Researcher: The target is an antitoxin from Actinomycetes: MTSMSASEARASLYPLIEQVNDDAVAIHITSRKGNAVLISEDEYNSLRETLYLMRSPANAARLAQGIAQLESGDVMEIDMERLAKELE

The starting design is a 78-residue minibinder: SLKKLLINAYQISQNFFEAELIVFIRVAQKKFIKAVKGKGDEYKALGKKFKKGIKKAQKSDDPRKEIKKMFKILLKAL

Co-folded model of the target and the binder:
């Protein structure tokens, strides 16, 4: 995670806002007053929605399975030809 | 490949509904953004189209339709 001082963050605020929105990353900001994390509003809302879904074990398991399938590049054998045509 | 990533994400998304669909698509978006990082402005523009498509889907009465449209746009641009 990229880290910078509050003074550095202030100097580059507009580029940092663009960066967190474009790259979906978090920026760690340090100061004598305490530390903060800059994330996009979309990322914040996504975290909230994910936490809400995790209250249900069934939702959590289904989401974890889908994420694992995406990470592996393997998907259940389904009609891939039909899906590819749908997207053409 | 980026095309395979998008097709796989779309296919997996068929298993989700409502809020779960949007949450999963955001995960796919992050993976896509990481995959195109450093590849130049044309790929950065695709990342922005992905983000825009998600926002449209979140505001839509038919999020699945908007997600399908988004994937069509992204795949055609590749």
């Amino acid at each position: 995670m990229t880290s910078m001082s509050a003074s550095e963050a202030r100097a580059s605020l507009y580029p940092l806002i663009e960066q967190v929105n474009d790259d979906a990353v978090a920026i760690h900001i340090t100061s004598r007053k305490g530390n903060a994390v800059l994330i996009s509003e979309d990322e914040y809302n996504s975290l909230r929605e994910t936490l809400y879904l995790m209250r249900s074990p069934a939702n959590a398991a289904r989401l974890a399975q889908g994420i694992a399938q995406l990470e592996s590049g393997d998907v259940m054998e389904i009609d891939m030809e039909r899906l590819a045509k749908e997207l053409e | 490949s980026l095309k395979k990533l998008l097709i796989n994400a779309y296919q997996i998304s068929q298993n989700f509904f409502e809020a779960e669909l949007i949450v999963f698509i955001r995960v796919a978006q992050k993976k896509f953004i990481k995959a195109v990082k450093g590849k130049g402005d044309e790929y950065k523009a695709l990342g922005k189209k992905f983000k825009k498509g998600i926002k449209k889907a979140q505001k839509s009465d038919d999020p699945r339709k908007e997600i399908k449209k988004m994937f069509k746009i992204l795949l055609k641009a590749l």

How does it sit?

Modeller: All structures and binding changes here are computed predictions, not experimental observations. The binder's helix 1 lies along the target's C-terminal stretch, from Gly66 to Leu87. Helix 2 sets Val23, Phe24 and Val27 against target Leu53, Leu63, Ile67 and Leu70, with salt bridges around them. Helices 3 and 4 add peripheral contacts.

Researcher: What's the likely effect of N8P with F17P?

Modeller: Likely no real change, so the starting design remains the parent. In helix 1, Pro8 trades asparagine's hydrogen bond to the target's Gly73 backbone and contact with Val75 for packing against Ile78 and Met80. Loop residue Pro17 gains contact with target Arg62. These exchanges may offset each other.

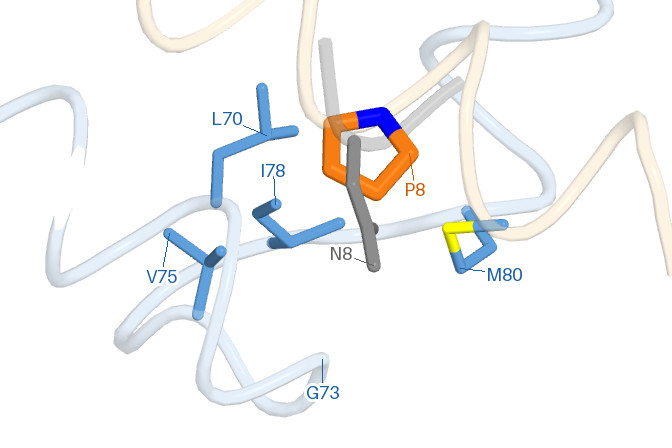
N8P, with the old side chain gray and the new orange, near target Gly73, Val75, Ile78 and Met80 in blue. Only one of the repeated predictions is pictured each time, with dashes for its possible hydrogen bonds; a bond that most other predictions lack is treated as absent in the text.

Researcher: Would it bind better or worse after Y10F, E20M and K51F?

Modeller: Far worse, by prediction. In the parent, Tyr10, Glu20 and Lys51 hydrogen-bond to target Glu86, Asn59 and Asn21 respectively. Each replacement removes the polar group involved, but the variant has no reliable placement, and blame can't be divided.

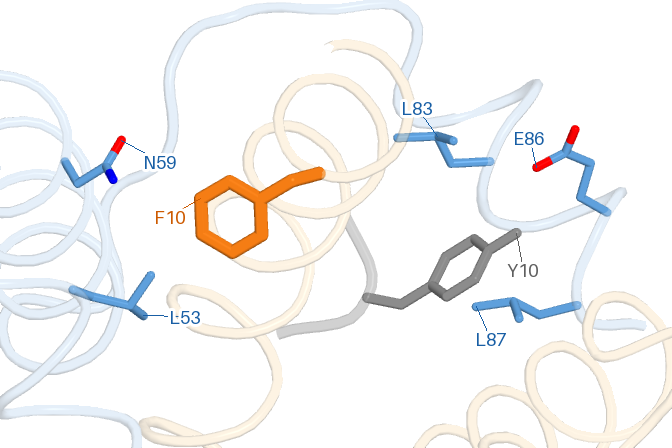
Y10F, laid onto the parent's pose, with target Leu83, Glu86 and Leu87.

Researcher: Rank A9F with A19W against the parent: which binds more strongly?

Modeller: The parent is predicted to. Its alanines, in helices 1 and 2, just graze target Leu70 and Leu53. Large rings may not fit there, though their contacts are uncertain.

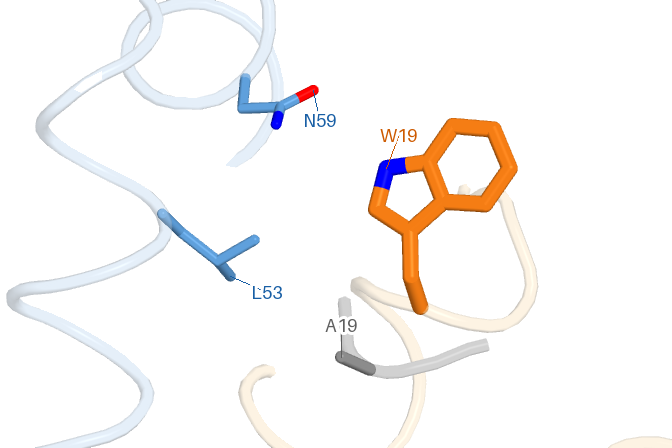
A19W with target Leu53 and Asn59.

Researcher: Is the R26M, K51Q and K68M variant a gain or a loss?

Modeller: Seemingly a loss, as modelled. The parent's Arg26 forms a salt bridge with target Glu43, Lys51 meets target Asn21, and Lys68 rests against target Glu86. The new pose is unclear, but removing three positive charges plausibly suits this acidic target poorly.

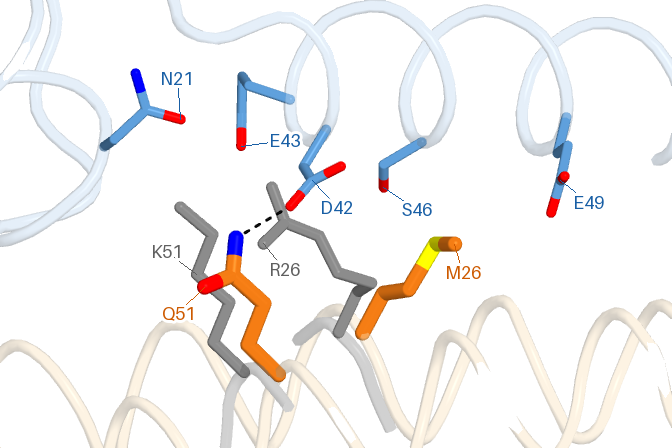
R26M and K51Q with target Asn21, Asp42 and Glu43.

Researcher: What do Q11N and E20L do to binding?

Modeller: They greatly weaken predicted binding. Gln11, which lies against target Ile78 and Leu83, gets shorter, and position 20 loses the charge that pairs with target Arg62. Without a trustworthy pose, this round can't separate the two.

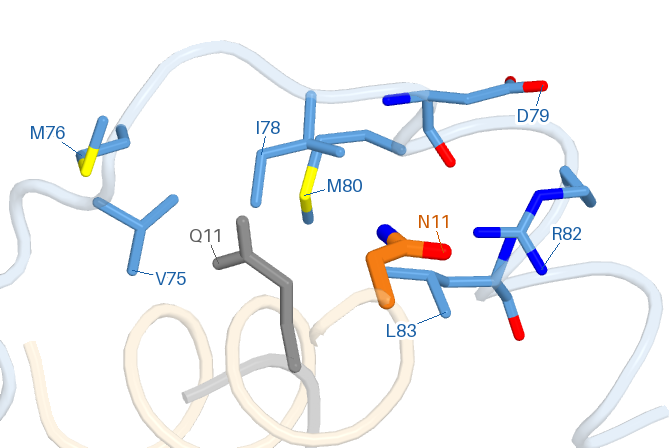
Q11N, laid onto the parent's pose, with target Ile78 and Leu83.

Researcher: What's the likely effect of I12H, E20Y and V27L?

Modeller: Likely a large predicted loss, with no dependable pose. The parent's Ile12 fits against target Gly66, Gln69, Leu70 and Val75, and its Val27 against target Ile67. A polar ring at 12, or extra bulk at 20 and 27, may disrupt that close packing.

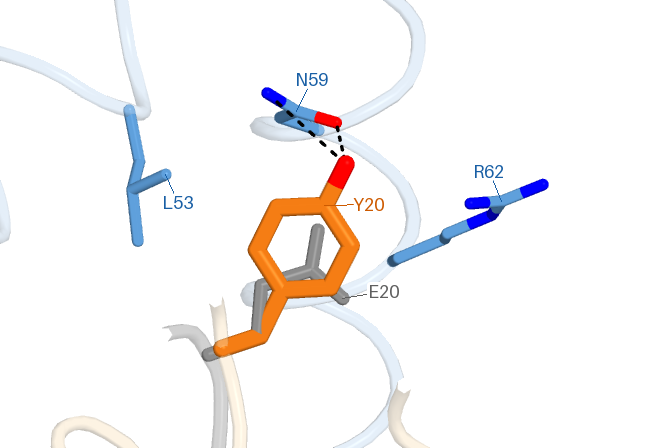
E20Y with target Leu53, Asn59 and Arg62.

Researcher: Better or worse after V23W and F24Y?

Modeller: Far worse, the predictions suggest. Binder Val23 nestles among target Glu49, Thr50, Leu53 and Leu63, while Phe24 covers target Gly66 and Leu70. Tryptophan may overfill the first site, or tyrosine bury a hydroxyl in the second; the variant can't be placed well enough to tell.

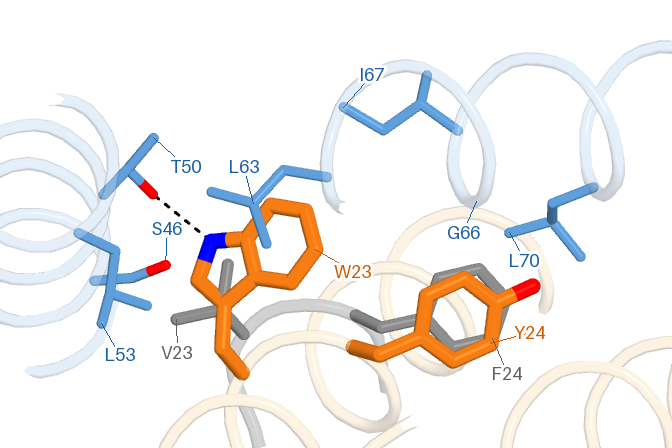
V23W and F24Y with target Thr50, Leu53, Leu63, Gly66 and Leu70.

Researcher: How does Q14K with K31Y and K51T rank against the parent?

Modeller: They look equivalent in predicted binding, so the parent stays. Lys14 gains a salt bridge to target Glu86. Tyr31 keeps contact with target Leu70 and swaps a salt bridge to Glu71 for a hydrogen bond, while Thr51 almost lets go of target Asn21. Gains and losses may cancel.

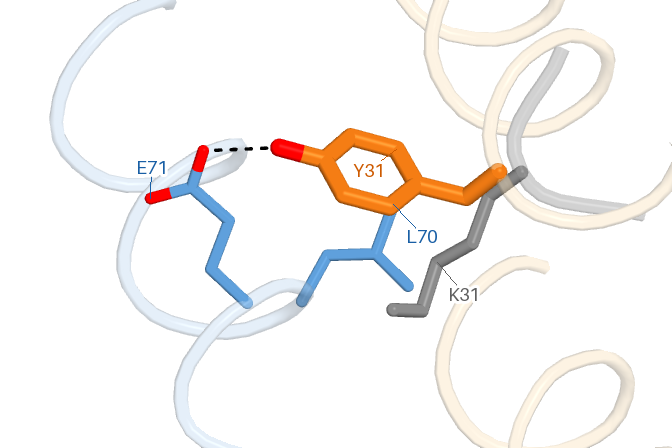
K31Y with target Leu70 and Glu71.

Researcher: Is K30R with I33E a gain or a loss?

Modeller: A predicted loss. In helix 2, Lys30 pairs with target Glu43 and Ile33 rests on target Asp23. Glutamate beside that aspartate could be repelled, but the pose is uncertain and the arginine may contribute too.

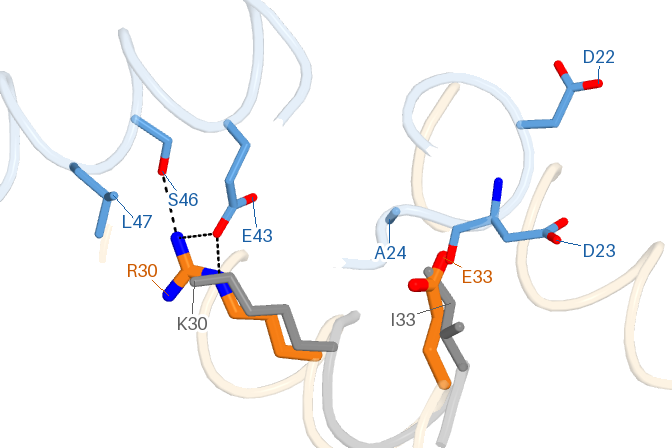
K30R and I33E with target Asp23 and Glu43.

Researcher: What do I7L, E20L and K37R do?

Modeller: They strengthen predicted binding, and this variant becomes the parent. Leu7 extends isoleucine's contact with target Met80 to Leu83 and Ala84. Leu20 gives up glutamate's polar bonds but still meets target Leu53 and Asn59, and loop residue Arg37 newly brushes target Asp23 and Val25. Better hydrophobic packing is a plausible reason, though no replacement is isolated. E20L also appears in the losing pair with Q11N, so its company matters.

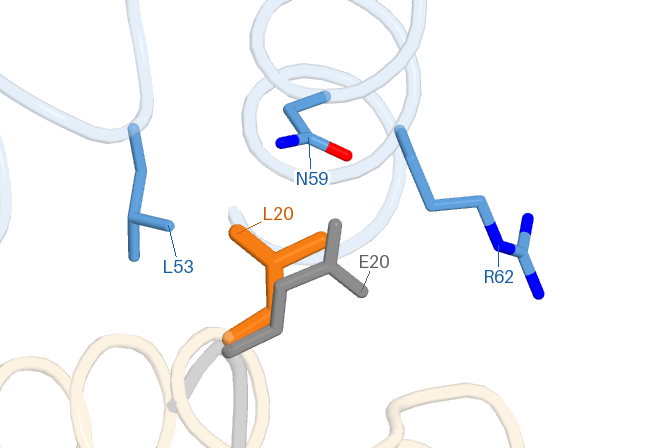
E20L with target Leu53, Asn59 and Arg62.

Researcher: What's the likely effect of F16M and Q58K?

Modeller: Likely a gain in computed binding, and both carry forward. Loop residue Met16 keeps only Arg62 of phenylalanine's target contacts, losing Leu63 and Gly66, while binder Phe17 and Leu20 now join it against that arginine. In helix 3, Lys58 loses glutamine's faint touch on target Glu49. The loop may settle better, or the added positive charge may help.

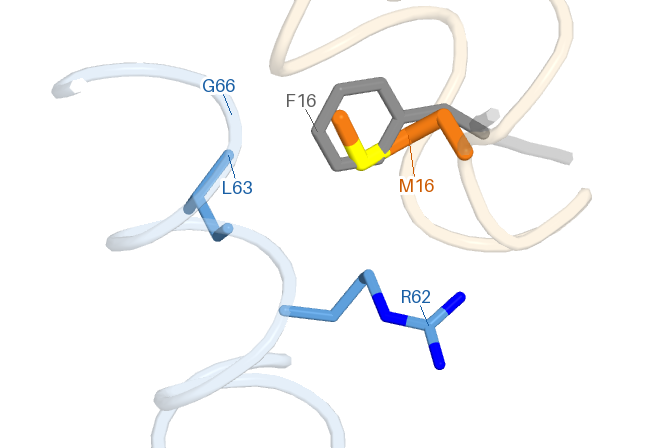
F16M with target Arg62, Leu63 and Gly66.

Researcher: Would it bind better or worse after I22W and R26A?

Modeller: Far worse, as modelled. Arg26 lies against target Asp42 and Ser46 and pairs with Glu43; alanine only grazes Ser46. Position 22 goes from no steady contact to a light touch on target Glu49, probably too little to compensate.

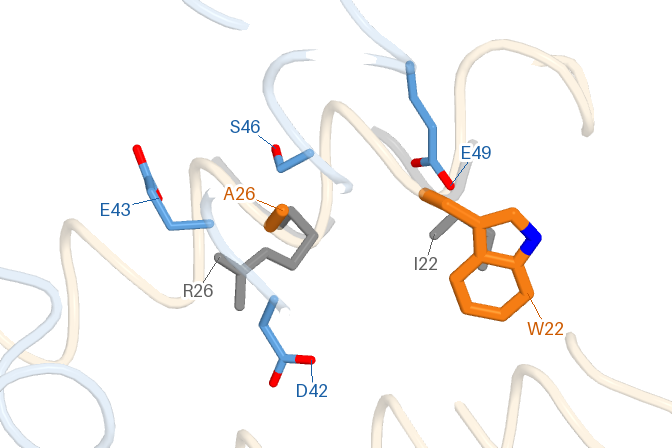
R26A and I22W with target Asp42, Glu43, Ser46 and Glu49.

Researcher: Rank N8T, L20N and R26A together against the parent.

Modeller: The parent is predicted to bind far more strongly. Thr8 loses a hydrogen bond to the target's Gln69 backbone. Asn20 bonds to the target's Asn59 backbone but gives up leucine's packing with Leu53, Arg62 and Leu63. Ala26 again falls short of the acidic patch. Any of these could contribute.

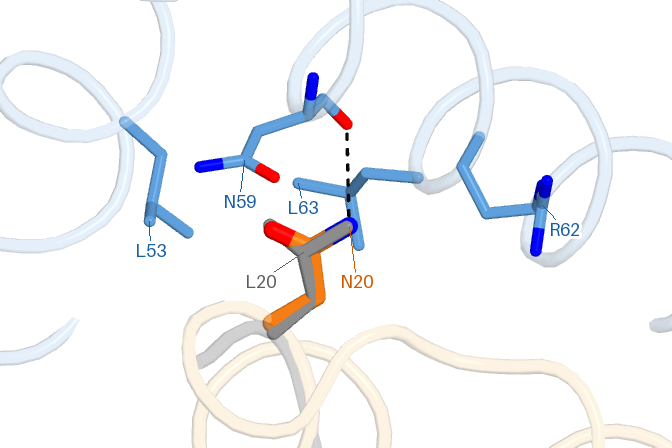
L20N with target Leu53, Asn59, Arg62 and Leu63.

Researcher: Is S13V with D41K a gain or a loss?

Modeller: Seemingly a gain, by prediction, giving a new parent. Neither position, in helices 1 and 3, steadily touches the target before or after, so contacts don't explain it. Swapping an acid for a base might improve long-range attraction.

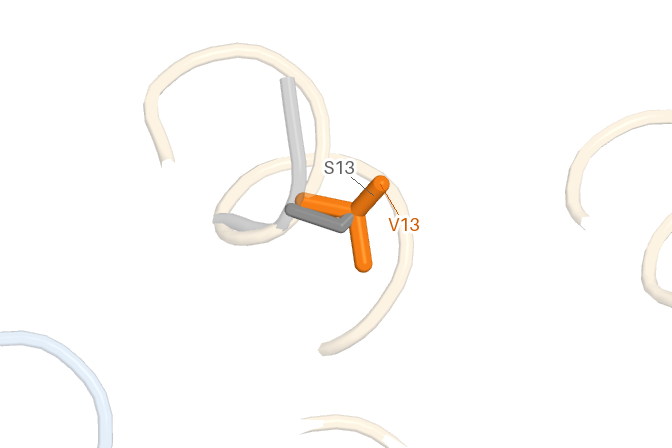
S13V, with no target residue close enough to draw.

Researcher: What do K4R and Q11R do to binding?

Modeller: Nothing notable; predicted binding holds steady and the parent stays. Arg4 keeps target Met80 and adds a salt bridge to Glu77 and a hydrogen bond to the Val75 backbone. Arg11 keeps target Leu83 and adds Val75. Extra contacts need not bring a gain.

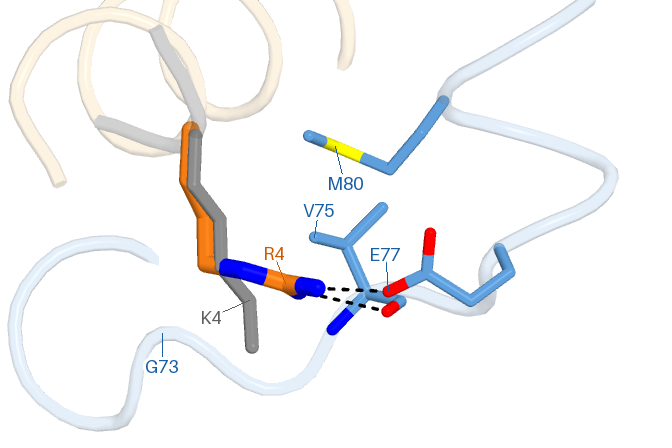
K4R with target Val75, Glu77 and Met80.

Researcher: What's the likely effect of F17P with R26A?

Modeller: Likely a large loss in modelled binding. Pro17 keeps target Arg62 but loses Ala58, and Ala26 loses target Asp42. Every variant carrying R26A fares far worse, whereas F17P with N8P is neutral on the starting design. That points toward the missing arginine without isolating it.

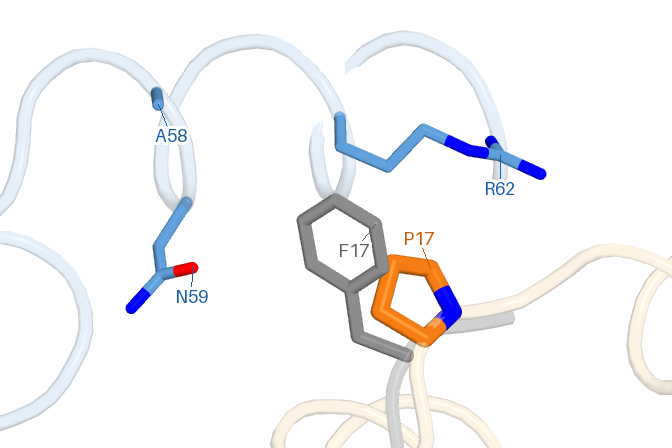
F17P with target Ala58, Asn59 and Arg62.

Researcher: Better or worse after L20F, I33Y and K51N?

Modeller: Far worse is the prediction, and the pose is unresolved. The parent's Leu20 fits among target Leu53, Asn59, Arg62 and Leu63, where a ring may be too bulky. Enlarging Ile33 beside target Asp23, or removing Lys51's charge near target Asp42, could also hurt.

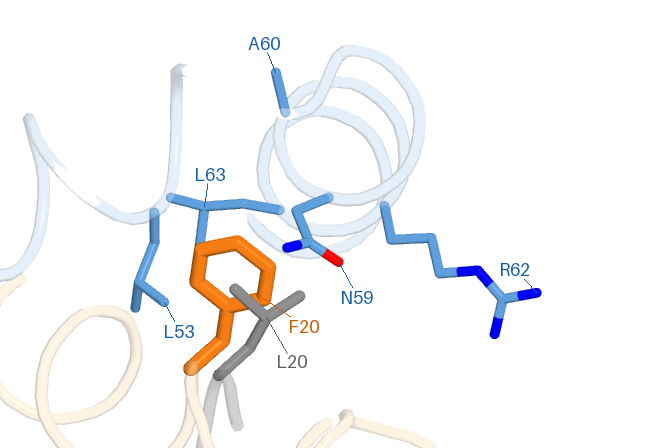
L20F with target Leu53, Asn59, Arg62 and Leu63.

Researcher: Which binds more strongly, the parent or Y10R with A28E?

Modeller: The parent, by a wide predicted margin. Its Tyr10 lies against target Leu83 and Leu87 and hydrogen-bonds to Glu86, while its Ala28 skims target Leu70. Both replacements put charge beside leucines, which is probably unfavorable, though the new contacts can't be trusted.

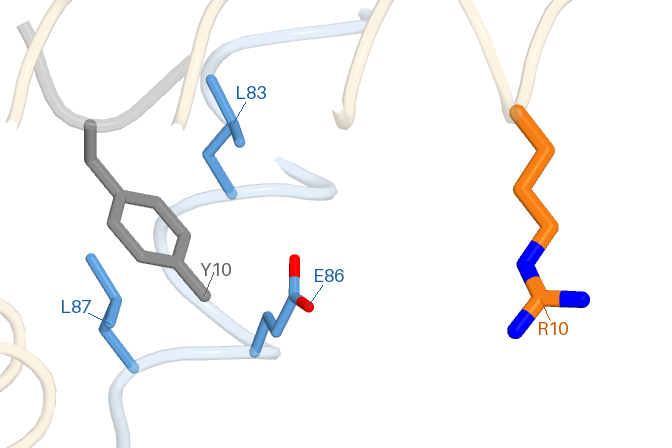
Y10R, laid onto the parent's pose, with target Leu83, Glu86 and Leu87.

Researcher: Which design is best overall?

Modeller: The one carrying I7L, S13V, F16M, E20L, K37R, D41K and Q58K. It is predicted to bind far better than the start, with a confidently modelled interface: SLKKLLLNAYQIVQNMFEALLIVFIRVAQKKFIKAVRGKGKEYKALGKKFKKGIKKAKKSDDPRKEIKKMFKILLKAL

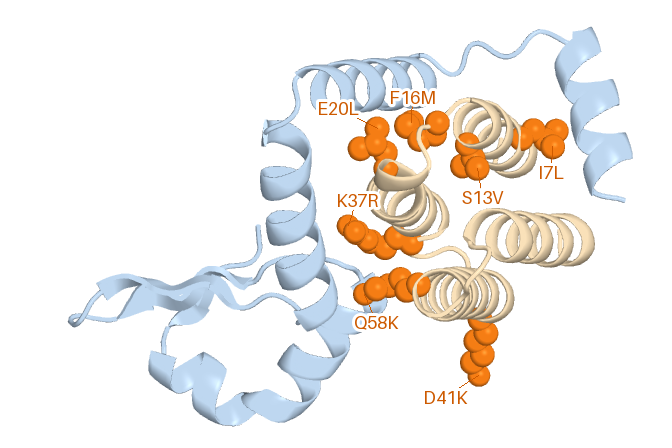
The final complex, target pale blue and binder pale orange, with side chains that differ from the start as orange spheres.

Researcher: What does this target want from a binder?

Modeller: The predictions favor a closely fitted hydrophobic face with positive charge around it, although the replacements come in groups, so individual preferences are inferred. On helix 1, that means Leu7 against target Met80 and Leu83, Ile12 against target Leu70, and Tyr10 offering both a ring and a hydrogen bond near target Glu86. Loop residues Met16 and Phe17 cover target Arg62. On helix 2, modest aliphatic side chains at 20, 23 and 27, along with Phe24, match the target's surface from Leu53 to Leu70.

Around that face, they favor Arg26, Lys30 and Lys31 beside target Asp42, Glu43 and Glu71. They disfavor large rings at binder positions 9, 19, 20 and 23, acids at 28 and 33, replacing Tyr10, and especially cutting Arg26 back to alanine.